# Substitutions in a minibinder against a CHY-type domain-containing protein

The target was a CHY-type domain-containing protein from Saccharomycetales.

Target sequence: MPLVLGPVVDNETRCVHYHSSLDVIAIKFKCCGRFYPCYKCHEECETHPVEKWPKAELATAQIILCGCCKSLLTFLEYSGHGDRCMSCGANFNPGCSNHYDIYFDVEKKKERITDEI

Starting binder sequence: NEQQLRYFQRNQKRVVKRLLKQAKSKKELRRVLKKVKKWEKSRIKIFKKQNGNDKSIIRRIKRFFRKLLRLIKKKLQ

Predicted structure:
Amino acid sequence: MPLVLGPVVDNETRCVHYHSSLDVIAIKFKCCGRFYPCYKCHEECETHPVEKWPKAELATAQIILCGCCKSLLTFLEYSGHGDRCMSCGANFNPGCSNHYDIYFDVEKKKERITDEI
Amino acid sequence: NEQQLRYFQRNQKRVVKRLLKQAKSKKELRRVLKKVKKWEKSRIKIFKKQNGNDKSIIRRIKRFFRKLLRLIKKKLQ
């Protein structure tokens, strides 16, 4: 299990910025190879800017840590399974898709007004 | 629970030690001090929101952060 950095608040990768019951992932950052619960945690702990994962790597790089079962997922495995962990069935926060363009080279989505993340 | 508190303490000690290693100046050390103070306030606020006002556990969280803050302040001298 990789070490999750940043101001975490529990052992399921929730942090001071995002700590709902559904905030159970950490992300490996391309720029440094370190896992943080969110981009704000990375910003608080690192001095370099976020580097997005290139589109070509989204099917193969193990980028997403499920905080519930500690499995590593690719972006396609993470995003392609109905907001649930394919390994353990834990529910993920669907509002995380509003921030994908911070971490991943994907097309920007219109922000959903009903998602408050 | 006791396992989550111990994980939190071990993890946060490692995070703060990394920040101290990266700091090259007293100005950067003061920024680390500010961050850790902010993290303490946030952690206690979140704990109270989720678990209520359990004074025993809040005291343990405050004591842990006090130890971290002393470590940072010692480097500022």
């Amino acid at each position: 299990m990789p070490l999750v950095l940043g101001p975490v608040v529990d052992n399921e990768t929730r942090c001071v910025h995002y700590h709902s019951s559904l905030d159970v992932i950490a992300i490996k950052f391309k720029c440094c190879g370190r896992f943080y619960p969110c981009y704000k945690c990375h910003e608080e702990c690192e001095t370099h800017p976020v580097e997005k994962w290139p589109k070509a790597e989204l099917a193969t790089a193990q980028i997403i840590l499920c905080g519930c079962c500690k499995s590593l997922l690719t972006f396609l495995e993470y995003s392609g399974h109905g907001d649930r962990c394919m390994s353990c069935g834990a529910n993920f926060n669907p509002g995380c898709s509003n921030h994908y363009d911070i971490y991943f080279d994907v097309e920007k989505k219109k922000e959903r007004i009903t998602d408050e993340i | 629970n006791e396992q989550q508190l111990r994980y939190f303490q071990r993890n946060q000690k490692r995070v703060v030690k990394r920040l101290l290693k990266q700091a090259k100046s007293k100005k950067e050390l003061r920024r680390v001090l500010k961050k850790v103070k902010k993290w303490e306030k946030s952690r206690i606020k979140i704990f109270k929101k989720q678990n209520g006002n359990d004074k025993s556990i809040i005291r343990r969280i405050k004591r842990f952060f006090r130890k971290l803050l002393r470590l940072i302040k010692k480097k500022l001298q």

All structures and effects on binding described here were computed from a prediction model's assessment of the interface, and none was measured.

## Q to K at position 50

Q50, in the binder's second helix, hydrogen-bonded to the backbone of target H19. With lysine in its place, the design ranked about the same, and the starting sequence remained the baseline.

K50 lost that bond and sat near a like charge. The unchanged ranking suggested that the bond contributed little.

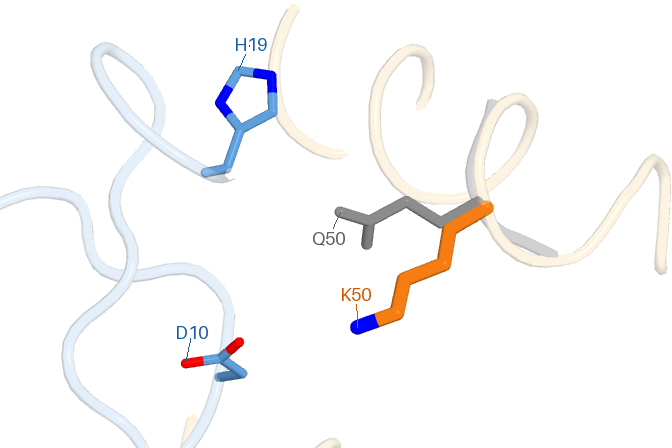
Q to K at binder position 50 is shown with target D10 and H19, with the old side chain in gray, the new one in orange and target residues in blue. In every panel, a dashed line is a polar contact in that particular model; the text goes by what most predictions agree on, which may be fewer bonds.

## Q to D at position 22

In the binder's first helix, Q22 only grazed target R34, C45 and E46. Substituting aspartate was predicted to impair binding, so the baseline kept glutamine.

D22 made no lasting contact with the target. Its shorter side chain may have fallen out of reach, and its negative charge may have been unwelcome near target E46.

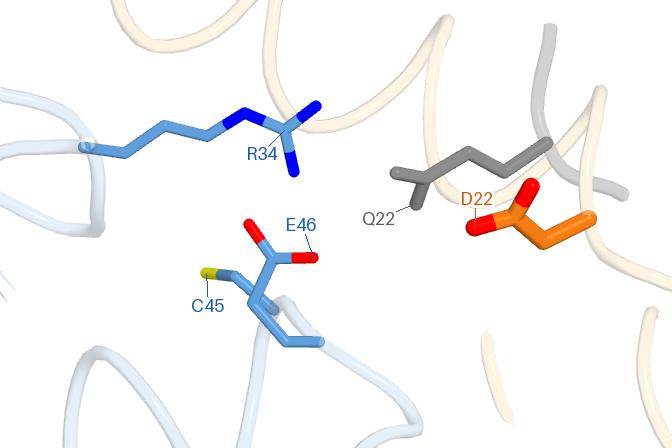
Q to D at binder position 22 is shown with target R34, C45 and E46.

## R to H at position 18

R18, in the binder's first helix, lay against target L5 and R34. It formed a salt bridge with target E46, but also brought its positive charge close to that of R34. The histidine design ranked better and became the baseline.

H18 still touched L5 and R34 and now hydrogen-bonded to E46. Elsewhere, binder Y7 reached target M1, and binder Q22 gained a hydrogen bond to the backbone of target C45. Because histidine is mostly neutral, it probably eased the repulsion from R34 while still offering E46 a polar partner.

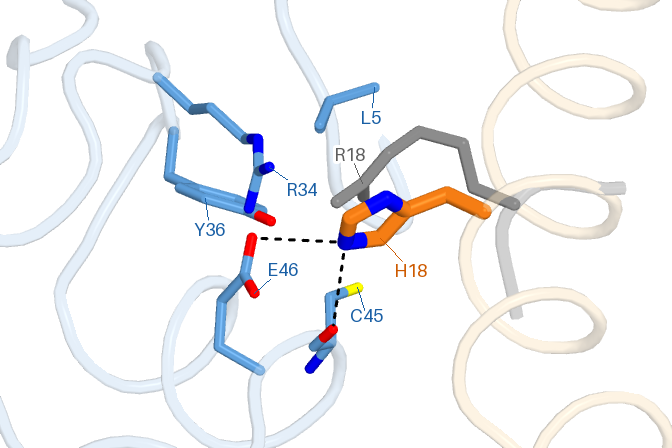
R to H at binder position 18 is shown with target L5, R34, Y36, C45 and E46.

## Q to L at position 50

In the new baseline, binder Q50 made only glancing contact with target H19. Replacing it with leucine left predicted binding essentially unchanged, and the substitution was not kept.

L50 rested against H19. Binder Y7 and F8 gained contact with target V9, and F8 also met target V16. However, Y7 left target M1, and binder N11 and Q12 lost their hydrogen bonds to the target backbone at V4 and G6. These changes may have offset each other, and, as with lysine, position 50 appeared tolerant.

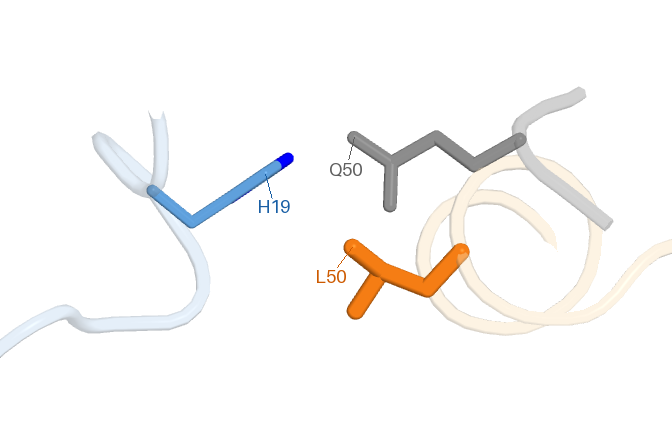
Q to L at binder position 50 is shown with target H19, with the old binder laid onto the new pose.

## L to K at position 19

Lysine replaced binder L19, a first-helix residue that sat against target C45. This design was expected to be a much weaker binder, and the baseline stood.

The model could not place the binder reliably, so there were no new contacts to interpret. A plausible cause was the cost of putting a charge into a nonpolar contact, where lysine would have to shed water with little compensation.

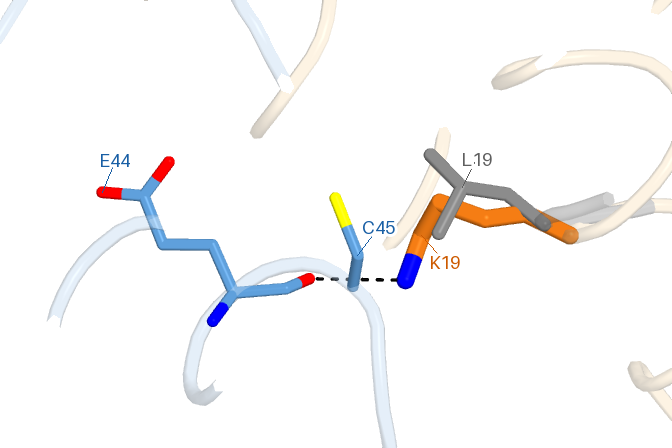
L to K at binder position 19 is shown with target E44 and C45.

## H to E at position 18, R to S at position 43 and I to N at position 46

These substitutions spanned both binder helices. H18 touched target L5 and R34 and hydrogen-bonded to target E46. Binder R43 lay along target V9 and bonded to its backbone, while binder I46 covered target V16 and H19. The combination ranked far worse and was discarded.

No trustworthy binding arrangement emerged. Glutamate could have repelled E46, serine was probably too short to reach V9, and asparagine put a polar group where a hydrophobic one had been. This design could not show how the blame was shared.

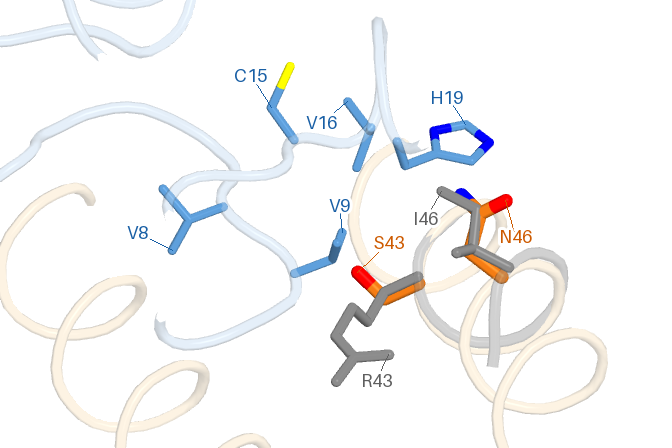
I to N at binder position 46 and R to S at position 43 are shown with target V8, V9, C15, V16 and H19, with the variant laid onto the earlier design's pose.

## K to R at position 21 and S to L at position 42

K21, in the binder's first helix, had no consistent target partner, while S42, in the second, touched target V16. Together, the substitutions were predicted to improve binding, and both joined H18 in the baseline.

R21 likewise found no regular partner, L42 lay against V16, and binder K38 gained a salt bridge with target E44. Leucine offers valine more nonpolar surface than serine does, which made it an attractive explanation, but neither substitution was tested alone.

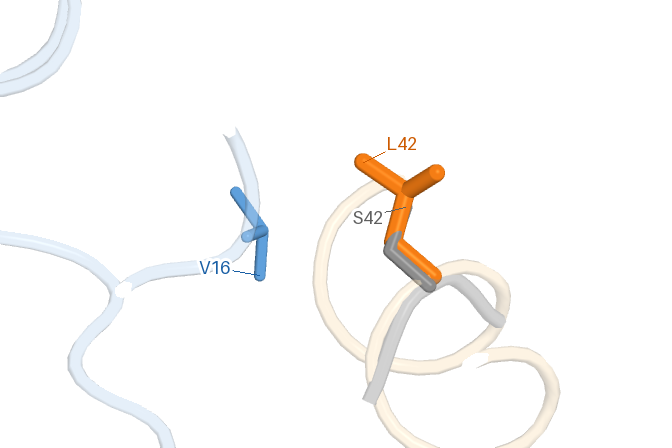
S to L at binder position 42 is shown with target V16.

## N to I at position 11, W to Y at position 39 and K to Y at position 49

Binder N11, in the first helix, hydrogen-bonded to the backbone of target V4. In the second helix, W39 contacted target P7, E44 and C45 and hydrogen-bonded to E44, whereas K49 had no stable target contact. The design ranked worse, and none of its substitutions was kept.

I11 traded the backbone bond for contact with target L3, L5 and V8. Y39 retained the P7 and E44 interactions but lost C45, and Y49 remained unengaged. Among other shifts, binder H18 left target L5 and R34 for closer contact with C45 and E46. The lost backbone bond or the smaller ring at position 39 may have outweighed the new hydrophobic contacts.

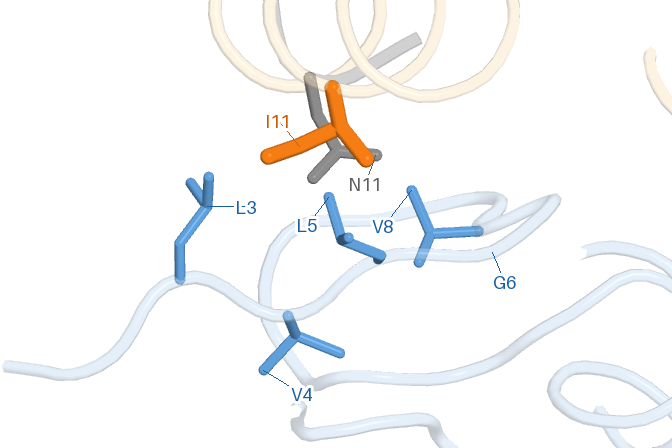
N to I at binder position 11 is shown with target L3, V4, L5, G6 and V8.

## I to T at position 46

Here binder I46, which leaned on target V16 and H19, was changed alone. Threonine was predicted to impair binding severely, so isoleucine stayed.

T46 touched target V9 instead. Binder H18 lost target L5 and binder Q50 lost its bond to target H19, although H18 and Q22 found new bonds to the target backbone. Threonine is branched like isoleucine but smaller and more polar, so the V16 and H19 patch seemed to need hydrophobic bulk. That reading also fitted the earlier design containing N46.

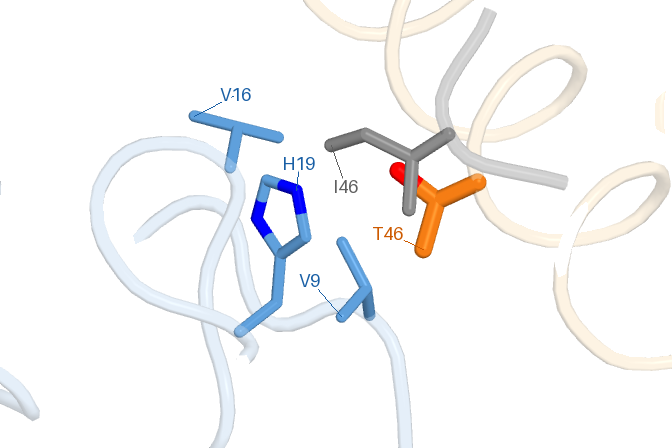
I to T at binder position 46 is shown with target V9, V16 and H19.

## H to L at position 18

Binder H18 combined contact with target L5 and R34 with a hydrogen bond to target E46. The leucine design ranked far worse than the baseline and was dropped.

L18 merely brushed target L5, R34, Y36 and E46, and binder Q22 switched its hydrogen bond from the target C45 backbone to E46. Removing arginine's charge was therefore unlikely to be histidine's whole advantage, since leucine is uncharged too. The flat ring and its ability to hydrogen-bond probably mattered as well.

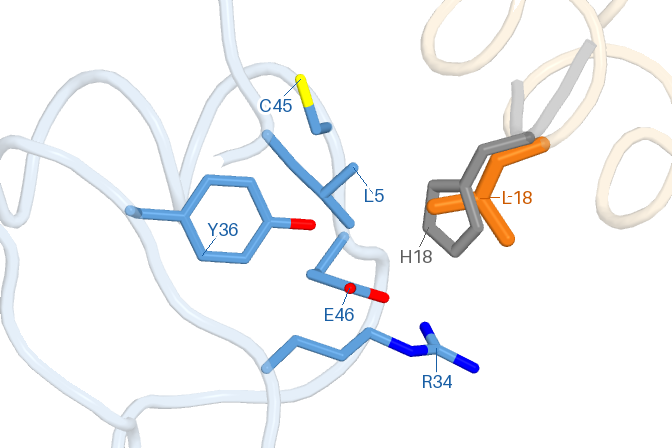
H to L at binder position 18 is shown with target L5, R34, Y36, C45 and E46.

## Q to Y at position 22

Tyrosine replaced binder Q22, which in this baseline hydrogen-bonded to the backbone of target C45. A much weaker binder was predicted, and glutamine was retained.

Y22 hydrogen-bonded to target R34 and E46 and lay against E46 and T47. Those contacts alone did not explain the large drop. The ring may have been a poor replacement for the backbone bond, however well connected it looked.

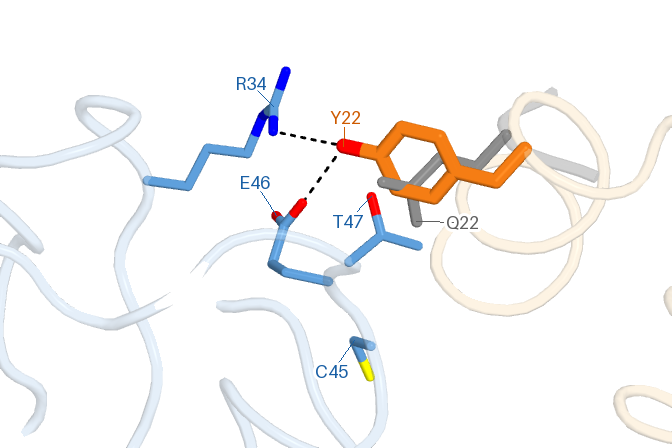
Q to Y at binder position 22 is shown with target R34, C45, E46 and T47.

## Y to H at position 7, V to A at position 15 and H to N at position 18

Along the binder's first helix, Y7 touched target D10 and N11, V15 touched target L5 and G6, and H18 engaged target L5, R34 and E46. Substituting them together was predicted to impair binding, leaving the baseline as it was.

H7 only skimmed target N11, and A15 and N18 kept just L5. Binder F8 gained target V8 and D10, but binder N11 lost its bond to target V4 and binder K35 no longer lay against target E44. Every new side chain was smaller, so a looser fit was a likely cause, though no single substitution could be blamed.

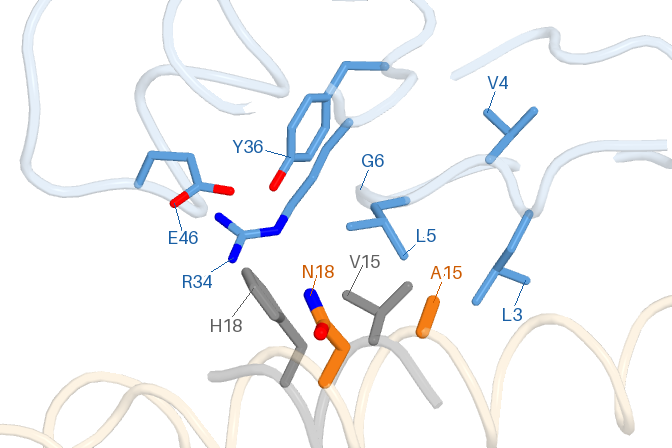
H to N at binder position 18 and V to A at position 15 are shown with target residues including L5, G6, R34 and E46.

## Q to R at position 22

Binder Q22, with its hydrogen bond to the target C45 backbone, was next exchanged for arginine. The design ranked far worse and was not carried forward.

R22 formed a salt bridge with target E46 but came close to the positive charge of target R34, echoing the original R18. With aspartate, tyrosine and arginine all ranking below glutamine, this site appeared to prefer a neutral, polar side chain of moderate size.

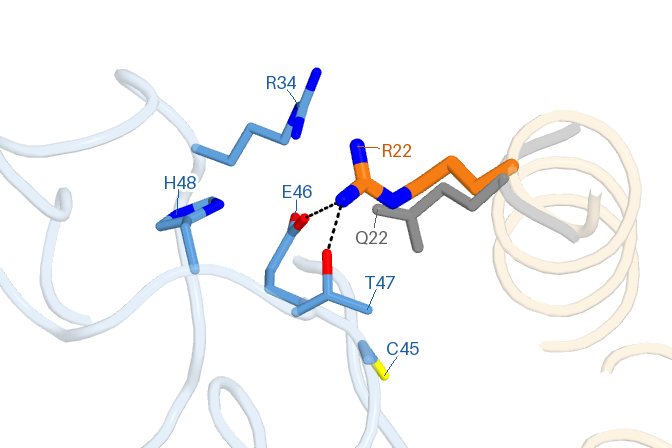
Q to R at binder position 22 is shown with target R34, C45, E46, T47 and H48.

## W to N at position 39

Binder W39 spread across target P7, E44 and C45 and hydrogen-bonded to E44. With asparagine there, the design was expected to bind far more weakly, so the baseline kept tryptophan.

N39 still touched P7 and bonded to E44, but no longer lay against E44 or C45. Binder K38 also lost its salt bridge to E44, while binder H18 and Q22 gained contacts with target E46. Since the hydrogen bond survived both here and with tyrosine, tryptophan's value probably lay in its broad surface.

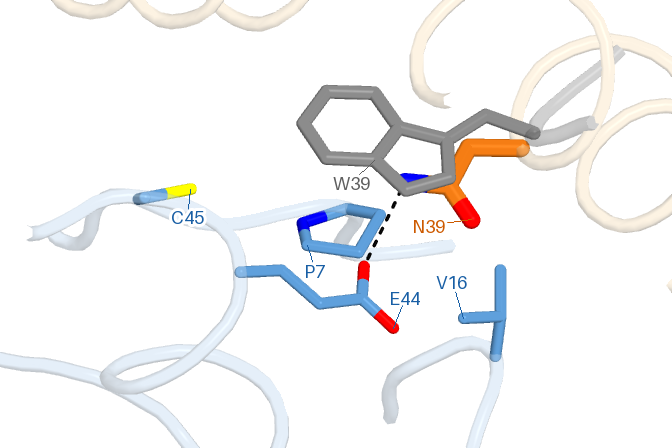
W to N at binder position 39 is shown with target P7, V16, E44 and C45.

## F to L at position 47

F47, in the binder's second helix, made no sustained contact with the target. The leucine design ranked better, and L47 entered the baseline.

L47 did not engage the target either, and binder Q50 lost its hydrogen bond to the backbone of target H19. The contacts did not explain the gain, although altered packing within the binder was one possibility.

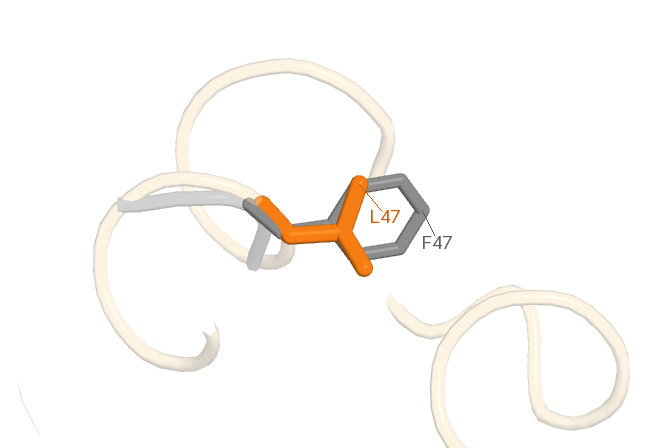
F to L at binder position 47 is shown, with no target residue close enough to be drawn.

## Q to E at position 3, V to T at position 15 and L to M at position 19

In the binder's first helix, Q3 had no regular target partner, V15 rested on target L5 and G6, and L19 met target C45. The combined substitutions were predicted to improve binding, and all were kept.

E3 lightly touched target N11. T15 gave up L5 but stayed against G6 and hydrogen-bonded to its backbone, and M19 preserved the C45 contact. Binder Y7 also reached target V8, H18 settled against target E46, and Q22 bonded to target T47. Threonine may have helped by adding a hydroxyl to a valine-like shape, while methionine, unlike lysine, kept position 19 nonpolar. Their individual contributions remained unresolved.

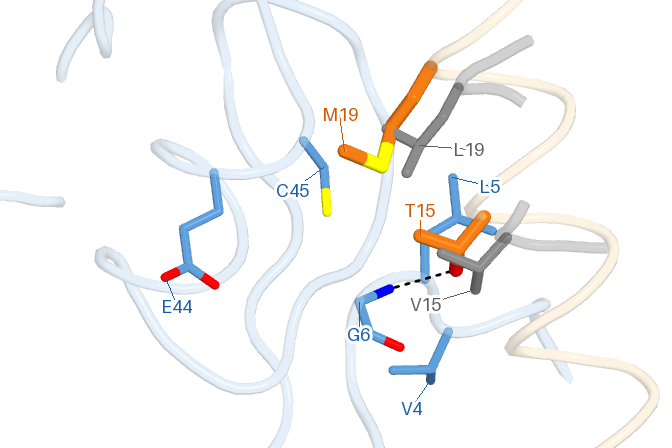
V to T at binder position 15 and L to M at position 19 are shown with target V4, L5, G6, E44 and C45.

## The final design

That last design was the best overall, ranking far better than the start with a confidently predicted interface. Its substituted residues were E3, T15, H18, M19, R21, L42 and L47.

Final binder sequence: NEEQLRYFQRNQKRTVKHMLRQAKSKKELRRVLKKVKKWEKLRIKILKKQNGNDKSIIRRIKRFFRKLLRLIKKKLQ

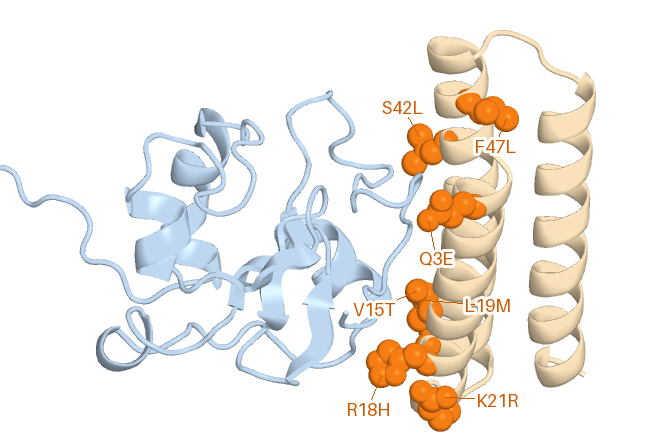
The whole final complex is shown with the target in pale blue, the binder in pale orange and the side chains that differ from the start as orange spheres.

## What this target wants from a binder

The predictions favored substantial nonpolar side chains at three binder positions: tryptophan at 39 over target P7, E44 and C45, isoleucine at 46 against target V16 and H19, and leucine or methionine at 19 against target C45. Leucine at 42, beside target V16, fitted this pattern, although it arrived together with R21.

Near the target's oppositely charged R34 and E46, they favored neutral hydrogen-bonding residues, namely histidine at binder position 18 and glutamine at 22. The best design also bonded to the target backbone at V4, G6 and V9 through binder N11, Q12, T15 and R43, though none of these was tested alone. Binder position 50 tolerated both lysine and leucine, and leucine was preferred to phenylalanine at 47 without any direct contact.

The predictions argued against lysine at 19, smaller polar residues at 39 or 46, leucine at 18, and aspartate or tyrosine at 22. They also disfavored arginine at 18 or 22, where a salt bridge to target E46 came with a like charge beside target R34.